# Fitting an antibody to a NYN domain protein

How does an antibody grip a surface where positive and negative charges lie among hydrophobic side chains and exposed loop backbone? Polar groups that lose their water need new partners, while nonpolar groups need a close fit. This site, on a NYN domain-containing protein from Pseudomonadota, poses both problems.

Target sequence: MAKIDNKPTPTPISTPDEKSPSTVTYRDLAFKSRTLVLADGRNFAVAQGRIQTGDSALIAFLEKHPEFQREFDSAAGA

Starting antibody Fv: VH: QVQLVESGAEVKKPGSSVKVSCKASGGTSSTYYLSWVRQAPGRGLEWMGRFESYLDKANYAQNFPGRVTITADKSTSTVYMELRSLTSDDTAVYYCARFDYRRNSEVWGQGTMVTVSS VL: AIRMTQSPSTLSASVGDRVTITCRASQTEDAIFAWYQQKPGKAPKLLIYDDRPSQSGVPSRFSGSGSGTEFTLTISSLQPDDFATYYCQQDVGLYRATFGQGTRLEIK

A model of the two together, with the target as the first chain:
């Protein structure tokens, strides 16, 4: 169930000193479960109100999406 | 900071249509979700539909089949709700409400009383 | 079709009481629940969307919880400003939102 007509975003550029990217987690503020479809046709699932990914195109898409918000480790951000 | 001002009260005859406006001021975000909710005197809240600025799209409650149209004019920051084929059961206060998911905040208009009587 | 049943319909309570209002959906959907407060002659006010208090300044005594088909609004210590009508809402995203019939919370 997709409710999105979204454009892909450019791939971010990593620096050499960056730690190996782990996955990042986004909270879906609007749905507990849905399928996201990117402009390139790839599908990604939101489950239990969350989506976790290391895919740079999906990250860029989610960062711009008004219904998603990146979650940070609260112990690290305190 | 966002404020919503709705158009004034209306008295309508059965079979006619009403178009209520909801003008936003004080906010400049182009990303918002605006719902229309009505309330008959002494009754509960009834969701009618929602406009999504991000997708430029409206979705409607099933209990108003073909009777509701929601449109937006971005140049005036105004969203409209038109309800057609009015009956006395449509007598209610009509509210607009603007929601921002990331801020988890919602602002309501003051309500527009629509009275349908012969 | 989702039906929302809110209980109780009317609740009499005293200042300082702990109050709970329950909302049940007729079936589970992966939906968001919300809670609203409305005072006579005023527009409704969002209290809680999902598990998140509204940014419009909701007192910490208001909390929402639940899972599956049953969701609860709790007011931990009732204050004079809390006497109002409360509505739950099930929001299935862009397709459908449904309000419960309301609970009138009145002074005992």
């Amino acid at each position: 169930m997709a409710k999105i007509d979204n454009k892909p975003t450019p791939t971010p550029i990593s620096t050499p000193d960056e730690k190996s990217p782990s996955t990042v987690t986004y909270r879906d503020l609007a749905f507990k479960s849905r399928t996201l479809v990117l402009a390139d046709g790839r599908n990604f699932a939101v489950a239990q109100g969350r989506i976790q990914t290391g895919d740079s195109a999906l990250i860029a898409f989610l960062e711009k999406h008004p219904e998603f918000q990146r979650e940070f480790d609260s112990a690290a951000g305190a | 900071q966002v404020q919503l001002v709705e158009s004034g009260a209306e008295v309508k005859k059965p079979g006619s249509s009403v178009k209520v406006s909801c003008k936003a001021s004080g906010g400049t975000s182009s990303t918002y979700y605006l719902s229309w909710v009505r309330q008959a005197p002494g009754r509960g809240l009834e969701w009618m539909g929602r406009f999504e600025s991000y997708l430029d799209k409206a979705n409607y409650a099933q209990n108003f089949p073909g009777r509701v149209t929601i449109t937006a004019d971005k140049s005036t920051s105004t969203v409209y709700m038109e309800l057609r084929s009015l009956t006395s059961d449509d007598t209610a206060v009509y509210y607009c409400a603007r929601f921002d998911y990331r801020r988890n905040s919602e602002v309501w208009g003051q309500g527009t009383m629509v009275t349908v009587s012969s | 079709a989702i039906r929302m049943t809110q209980s109780p319909s009317t609740l009499s309570a005293s200042v300082g009481d702990r109050v709970t209002i329950t909302c049940r959906a007729s079936q589970t959907e992966d939906a968001i629940f919300a809670w609203y407060q409305q005072k006579p002659g005023k527009a409704p006010k969002l209290l809680i969307y999902d598990d998140r208090p509204s940014q419009s300044g909701v007192p910490s005594r208001f909390s929402g919880s639940g899972s599956g088909t049953e969701f609860t609004l709790t007011i931990s210590s009732l204050q004079p400003d809390d006497f109002a009508t409360y509505y739950c809402q099930q929001d299935v995203g862009l397709y459908r939102a449904t309000f419960g019939q309301g609970t009138r919370l009145e002074i005992k």

Every structure here is modelled, and every effect on binding comes from a computed interface score rather than an experiment. H: and L: mark the antibody's heavy and light chains, each numbered sequentially, and unprefixed residues are the target's. Each mutant is built on and compared with the reference, the best design so far.

## 1. H:Y54F/H:R102T/L:D30Y/L:L94A

H:Y54 rests on H65 and P66, H:R102 hydrogen-bonds to target backbone, L:D30 meets K32 and S33, and L:L94 grazes F31. What happens when all four change?

Result: Binding is predicted to be severely impaired, and no reliable pose emerges. One likely cause is that threonine cannot reach the backbone that arginine holds at E63, H65 and F68.

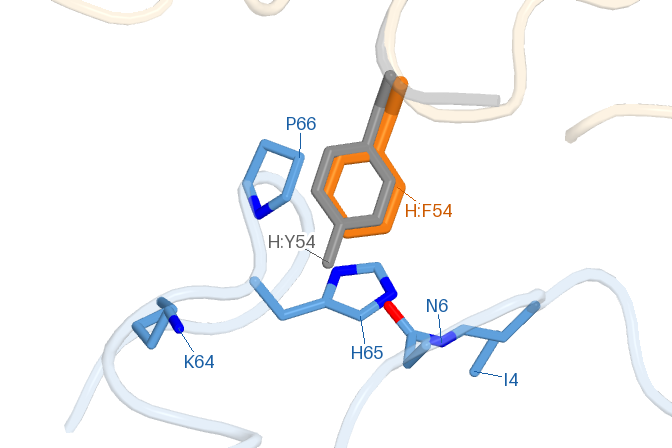
H:Y54F is overlaid on the reference pose near H65 and P66, with the old side chain gray, the new one orange and target residues blue. The close-ups each come from a single predicted structure, whose polar contacts are dashed; a bond that most other predictions lack is treated as absent in the text.

## 2. H:Y54F/L:D51L/L:V92Y/L:Y95F

L:D51 forms a salt bridge with R27, while L:Y95 lies against F31 and L:V92 brushes it. How does replacing these alongside H:Y54F turn out?

Result: The mutant comes out far behind in the prediction, with its placement uncertain. Leucine may leave R27 short of a countercharge.

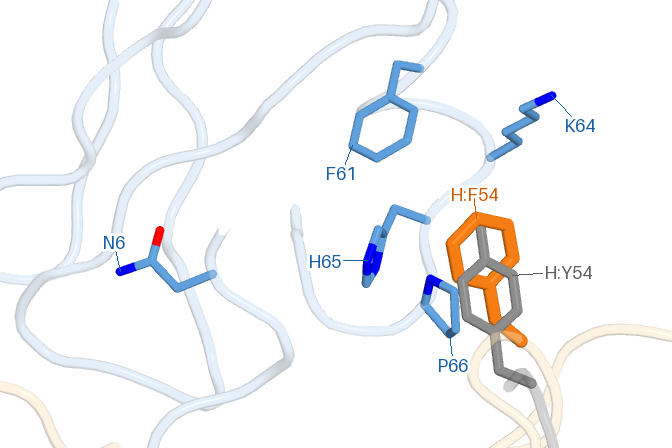
H:Y54F appears beside K64, H65 and P66.

## 3. H:E52A/H:Y54F

H:E52 has no lasting target contact. What if it becomes alanine while nearby H:Y54 loses its hydroxyl?

Result: The pair is predicted to be very damaging and yields no dependable pose. Direct contacts do not explain this, although the glutamate might support the shape of CDR-H2.

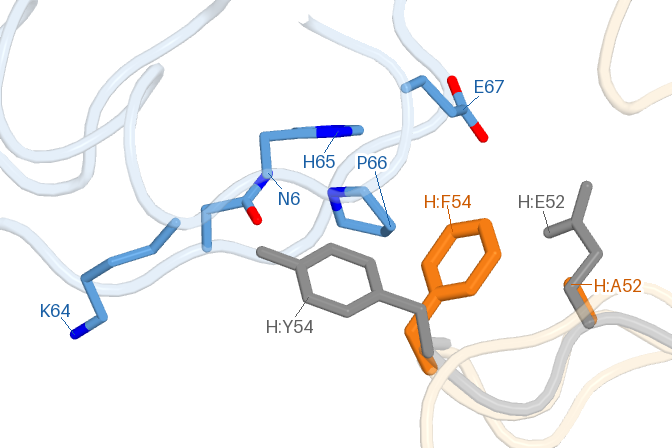
H:E52A/H:Y54F is overlaid on the reference pose near H65, P66 and E67.

## 4. H:Y33D/H:L55T

H:Y33 leans on E67 and hydrogen-bonds to it, whereas H:L55 only skims K3. Do smaller polar residues suit these positions?

Result: This mutant is far inferior by the score and cannot be placed reliably. Aspartate probably trades a hydrogen-bond donor for a charge that repels E67.

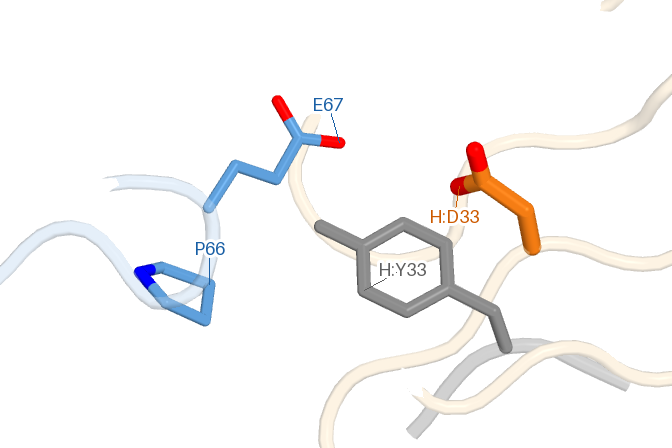
H:Y33D is shown with P66 and E67.

## 5. H:R102L/L:I32T/L:Y49H/L:Y95L

H:R102 holds target backbone, L:I32 lies against K32, L:Y49 grazes L29, and L:Y95 meets F31. What does replacing them together do?

Result: The substitutions are predicted to impair binding greatly, leaving no convincing pose. Leucine's side chain cannot make arginine's hydrogen bonds, and the smaller light-chain residues may also pack less well.

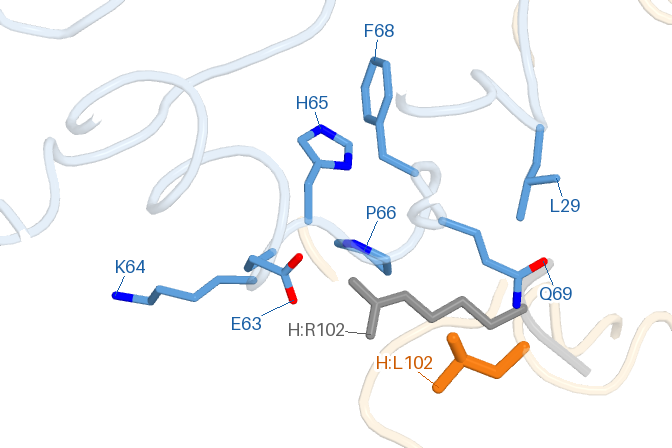
H:R102L is overlaid on the reference pose near E63, H65 and F68.

## 6. L:D50P/L:R52Y

L:D50 forms salt bridges with R27 and K32, while L:R52 puts its positive charge against R27. What if both CDR-L2 residues become neutral?

Result: The prediction puts this mutant far behind, without a trustworthy pose. Losing the salt bridges and constraining the loop with proline may outweigh any relief from repulsion.

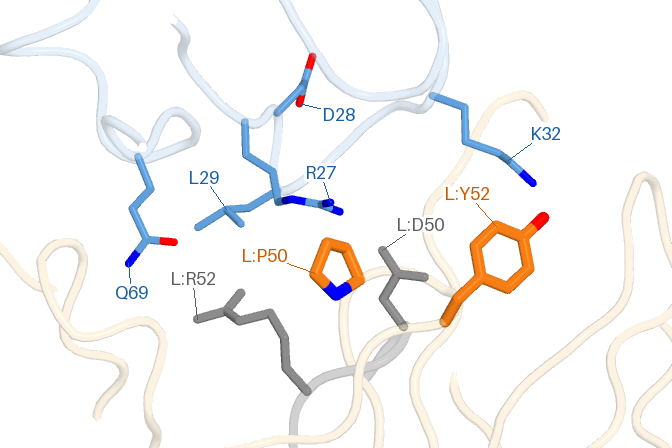
L:D50P/L:R52Y appears with R27, L29 and K32.

## 7. H:L34I/H:Y54F/L:D91T

Neither H:L34 nor L:D91 steadily touches the target. How does changing them combine with H:Y54F at H65 and P66?

Result: The combination is predicted to improve binding and becomes the reference. H:F54 keeps the ring's packing, L:I32 and L:L94 now meet A30, and L:Y49 hydrogen-bonds to the L29 backbone. Since H:Y54F also occurs in losing mutants, the other substitutions may help by resettling the loops, though none is isolated.

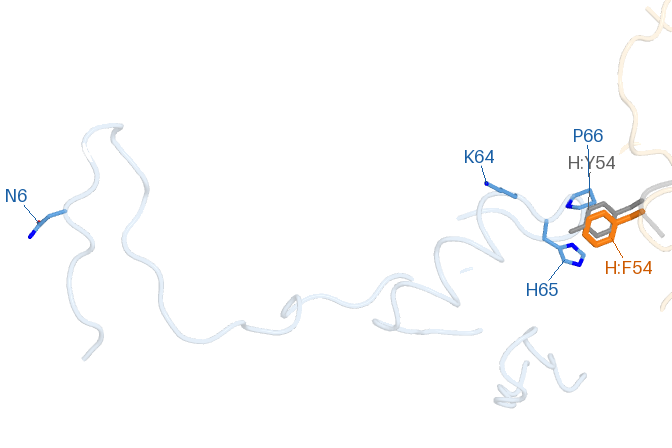
H:Y54F is drawn with K64, H65 and P66.

## 8. H:Y33F/H:F54L/L:Y49W/L:Y95V

H:Y33 hydrogen-bonds to E67 and L:Y49 to the L29 backbone. H:F54 covers H65 and P66, and L:Y95 now only brushes F31. Can other hydrophobic side chains stand in?

Result: The set is predicted to be highly damaging, and its pose is unresolved. The missing hydroxyls of H:Y33 and L:Y49 are plausible causes.

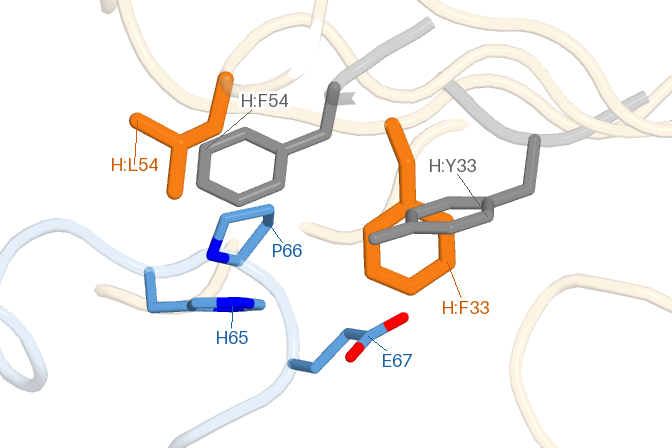
H:Y33F/H:F54L is shown beside H65, P66 and E67.

## 9. H:R102H/L:D51W

H:R102 bonds to the backbone of L62, E63, H65 and F68, and L:D51 pairs with R27. How do rings fare in place of these charges?

Result: By the score they are far inferior, and no clear pose forms. Histidine probably lacks the necessary reach, and tryptophan cannot form the salt bridge.

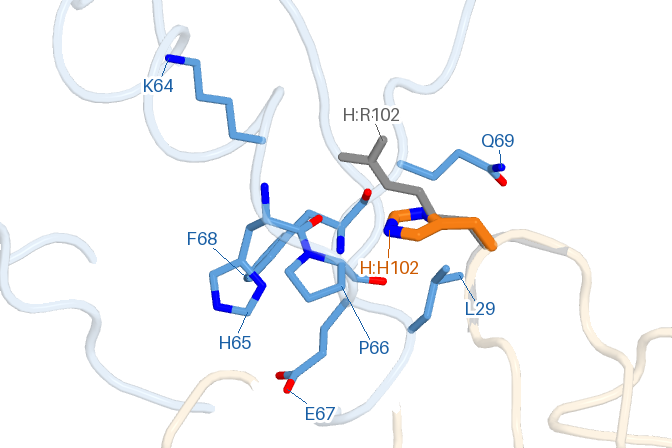
H:R102H is overlaid on the reference pose near H65, F68 and Q69.

## 10. H:Y101L/H:R102K/L:A31I

H:Y101 nestles against L29, A30 and E67, next to the backbone-binding H:R102, and L:A31 skims K32. What follows from substitutions that preserve charge?

Result: They are predicted to impair binding. H:L101 misses A30, and H:K102 meets P66 but hydrogen-bonds only to the F68 backbone. Packing of H:Y33 on E67 and H:F54 on H65 also disappears. Lysine's amine seems unable to span the backbone as arginine's broad guanidinium group does.

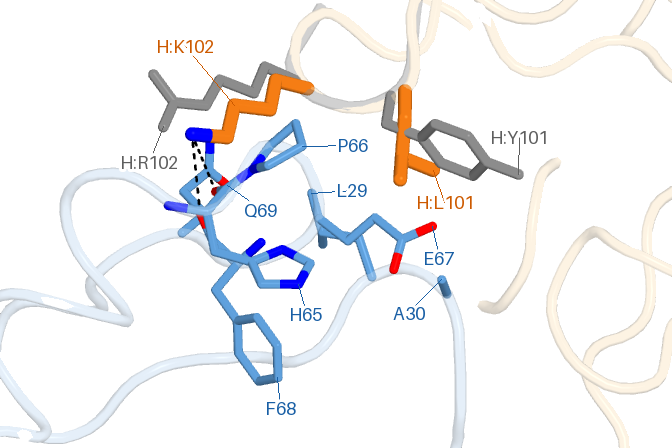
H:Y101L/H:R102K appears near L29, P66 and F68, with the reference overlaid on the new pose.

## 11. H:S29F/H:L55D/H:D100E/L:L94G

Of these residues, only L:L94 steadily contacts the target, at A30 and F31. What happens when its side chain goes and the other three change?

Result: This mutant comes out ahead in the prediction and is the new reference. L:G94 loses contact, but L:V92 settles against F31 and L:G93 makes a backbone-to-backbone hydrogen bond with A30. Glycine may let CDR-L3 fit more closely, although the heavy-chain substitutions could contribute.

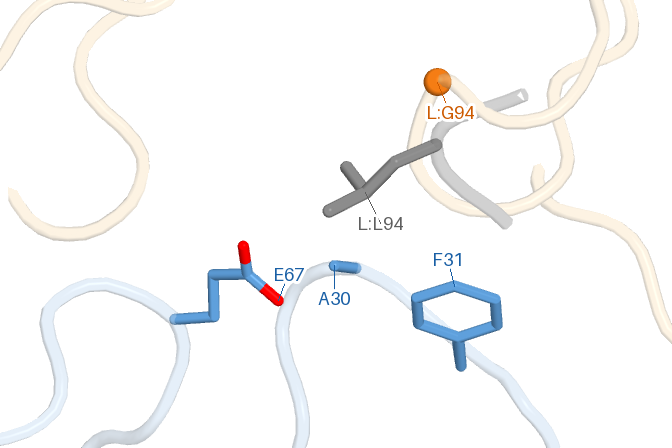
L:L94G is drawn with A30, F31 and E67.

## 12. L:I32W/L:G93R

L:I32 sits against A30 and K32, and the L:G93 backbone bonds to A30. How do larger side chains fare here?

Result: Predicted binding is sharply impaired, with no credible pose. The added bulk probably crowds the close approach to A30.

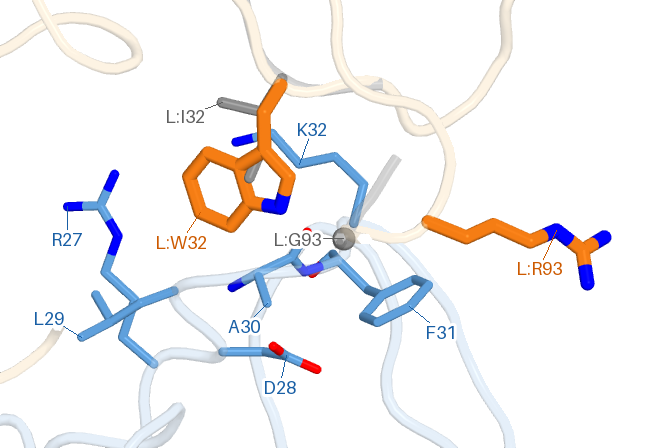
L:I32W/L:G93R is overlaid on the reference pose near A30, F31 and K32.

## 13. H:R50M/H:F54N/L:D30G/L:D51F

H:R50 grazes E67, H:F54 covers H65 and P66, L:D30 touches K32, and L:D51 pairs with R27. What comes of replacing all four?

Result: The mutant falls far behind in the prediction, its position unsettled. Losing both the ring over P66 and a salt bridge to R27 could account for this.

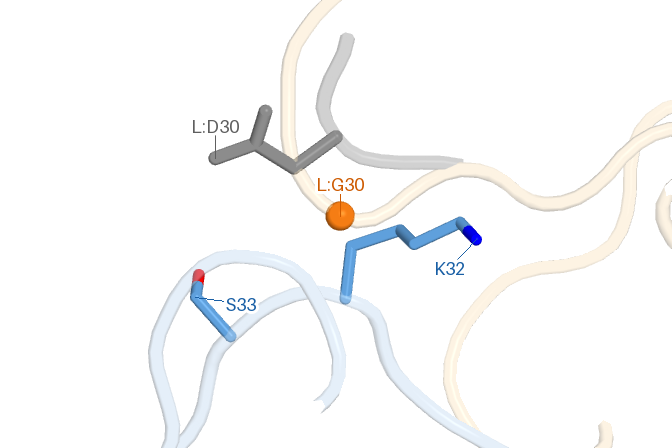
L:D30G is overlaid on the reference pose beside K32 and S33.

## 14. H:R102P/L:D30G/L:A31G

H:R102 binds target backbone, while L:D30 and, faintly, L:A31 touch K32. What if CDR-H3 gains a rigid proline and CDR-L1 gains flexible glycines?

Result: This is predicted to be severely damaging, and the pose is uncertain. Proline offers no hydrogen-bond donor, and the glycines may loosen CDR-L1.

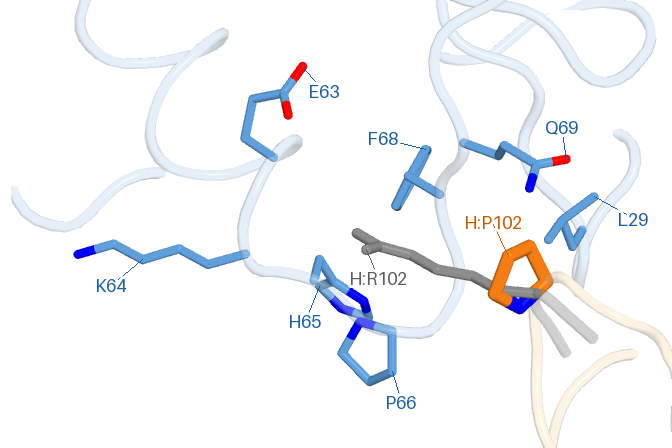
H:R102P is overlaid on the reference pose near E63, H65 and F68.

## 15. H:F54Y/H:Y101L/H:R102K

H:F54 lies on H65 and P66, H:Y101 on L29, A30 and E67, and H:R102 holds target backbone. How does the leucine and lysine pair fare with H:Y54 restored?

Result: It is far inferior by the score. H:Y54 keeps only P66, and H:L101 loses A30. H:K102 touches P66 and bonds to the H65 and F68 backbone but misses E63. H:Y33 packing on E67 and the L:G93 bond to A30 also vanish. The resemblance to mutant 10 points toward the shared CDR-H3 substitutions.

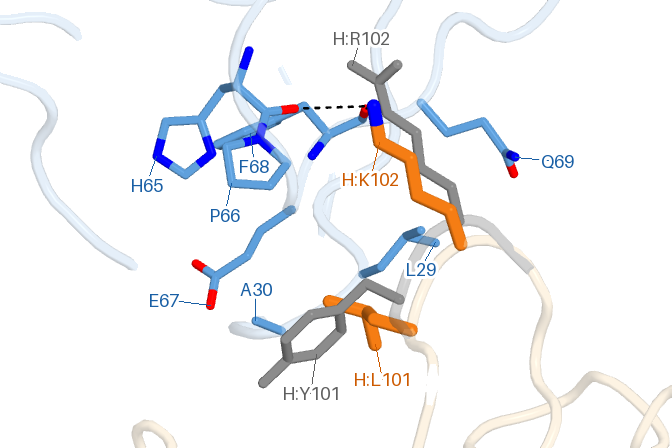
H:Y101L/H:R102K is shown with L29, A30, H65 and F68.

## 16. H:D55Y/L:S54P

Neither H:D55 nor L:S54 makes a persistent target contact. What do tyrosine and proline bring?

Result: The pair is predicted to be advantageous and is carried into the reference. H:Y55 hydrogen-bonds to R34 and E67 and rests against E67. L:P54 makes no steady contact, though nearby L:R52 now reaches L29. Tyrosine, whose hydroxyl can both donate and accept hydrogen bonds, offers a plausible explanation, but proline may contribute too.

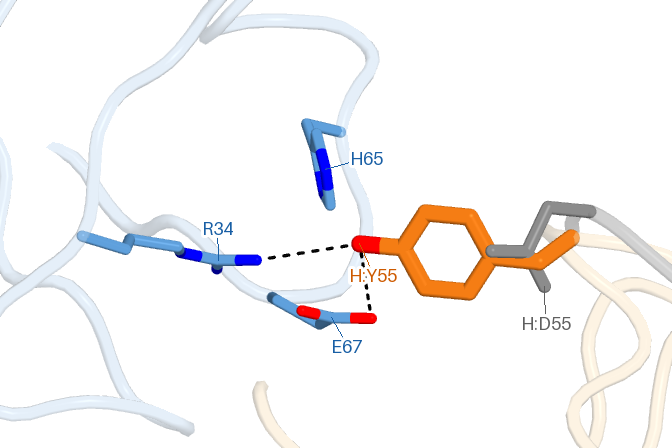
H:D55Y appears with R34, H65 and E67.

## 17. H:Y101R/L:A31R/L:V92P

H:Y101 contacts L29, A30 and E67, L:A31 brushes K32, and L:V92 lies on F31. What do two arginines and a proline do?

Result: The mutant lands far behind in the prediction, and its pose shifts. H:R101 binds the backbone stretch that H:R102 holds in the reference, L:R31 meets F31, and L:P92 grazes E67. H:R50 gains a salt bridge to E67, but H:Y33 and H:Y55 lose their hydrogen bonds. The new contacts apparently cannot make up for the disrupted ones.

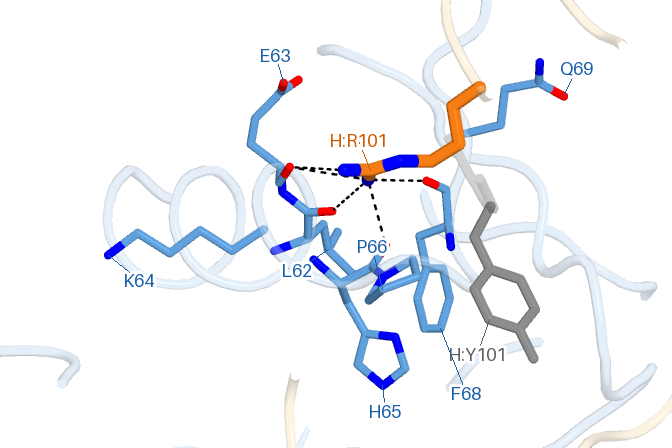
H:Y101R appears near L62, E63, H65 and F68, with the reference overlaid on the new pose.

## 18. H:F54Y/H:Y101A/L:A31R/L:R52K

H:F54 covers H65 and P66, H:Y101 spans L29, A30 and E67, L:A31 skims K32, and L:R52 meets R27 and L29. How does this set of replacements fare?

Result: It is predicted to impair binding heavily and gives no reliable pose. Alanine probably leaves a gap where H:Y101 bridges the target's loops.

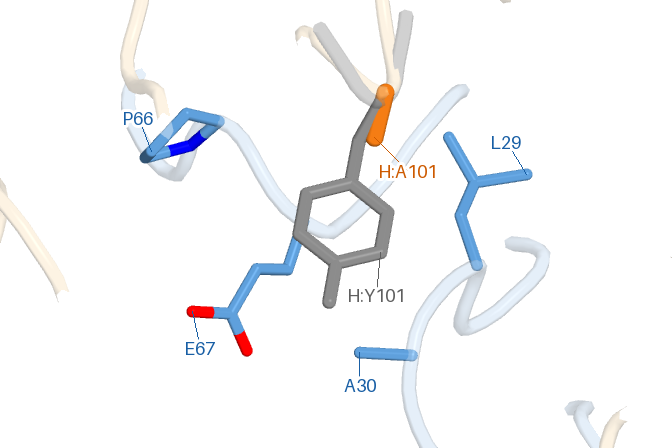
H:Y101A is overlaid on the reference pose near L29, A30 and E67.

## What does this target want from a binder?

Mutant 16 is the best overall, far superior to the start by the score. It carries H:S29F/H:L34I/H:Y54F/H:L55Y/H:D100E and L:S54P/L:D91T/L:L94G.

Final sequence: VH: QVQLVESGAEVKKPGSSVKVSCKASGGTFSTYYISWVRQAPGRGLEWMGRFESFYDKANYAQNFPGRVTITADKSTSTVYMELRSLTSDDTAVYYCARFEYRRNSEVWGQGTMVTVSS VL: AIRMTQSPSTLSASVGDRVTITCRASQTEDAIFAWYQQKPGKAPKLLIYDDRPPQSGVPSRFSGSGSGTEFTLTISSLQPDDFATYYCQQTVGGYRATFGQGTRLEIK

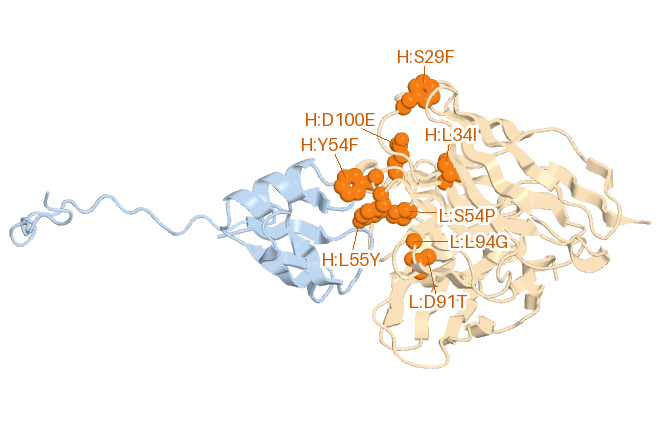
The final complex shows the target in pale blue and the antibody in pale orange, with side chains that differ from the start as orange spheres.

On the heavy chain, the predictions favor the long, broad hydrogen-bond donor H:R102 against the backbone of L62, E63, H65 and F68. They also favor aromatic rings, with H:Y101 linking L29 and A30 to E67 and H:F54 covering H65 and P66. The tyrosines H:Y33 and H:Y55 supply hydroxyls for E67, and the latter also reaches R34.

On the light chain, they favor the acidic L:D50 and L:D51 opposite the basic patch of R27 and K32. Along L29 to F31, they favor a close fit through the L:Y49 hydroxyl, the modest hydrophobic side chains of L:I32 and L:V92, and the glycines L:G93 and L:G94.

Because every mutant combines substitutions, these preferences are inferences. The predictions argue against replacing H:R102 or H:Y101, neutralizing the CDR-L2 aspartates, putting an acid in place of H:Y33, or adding bulk beside A30.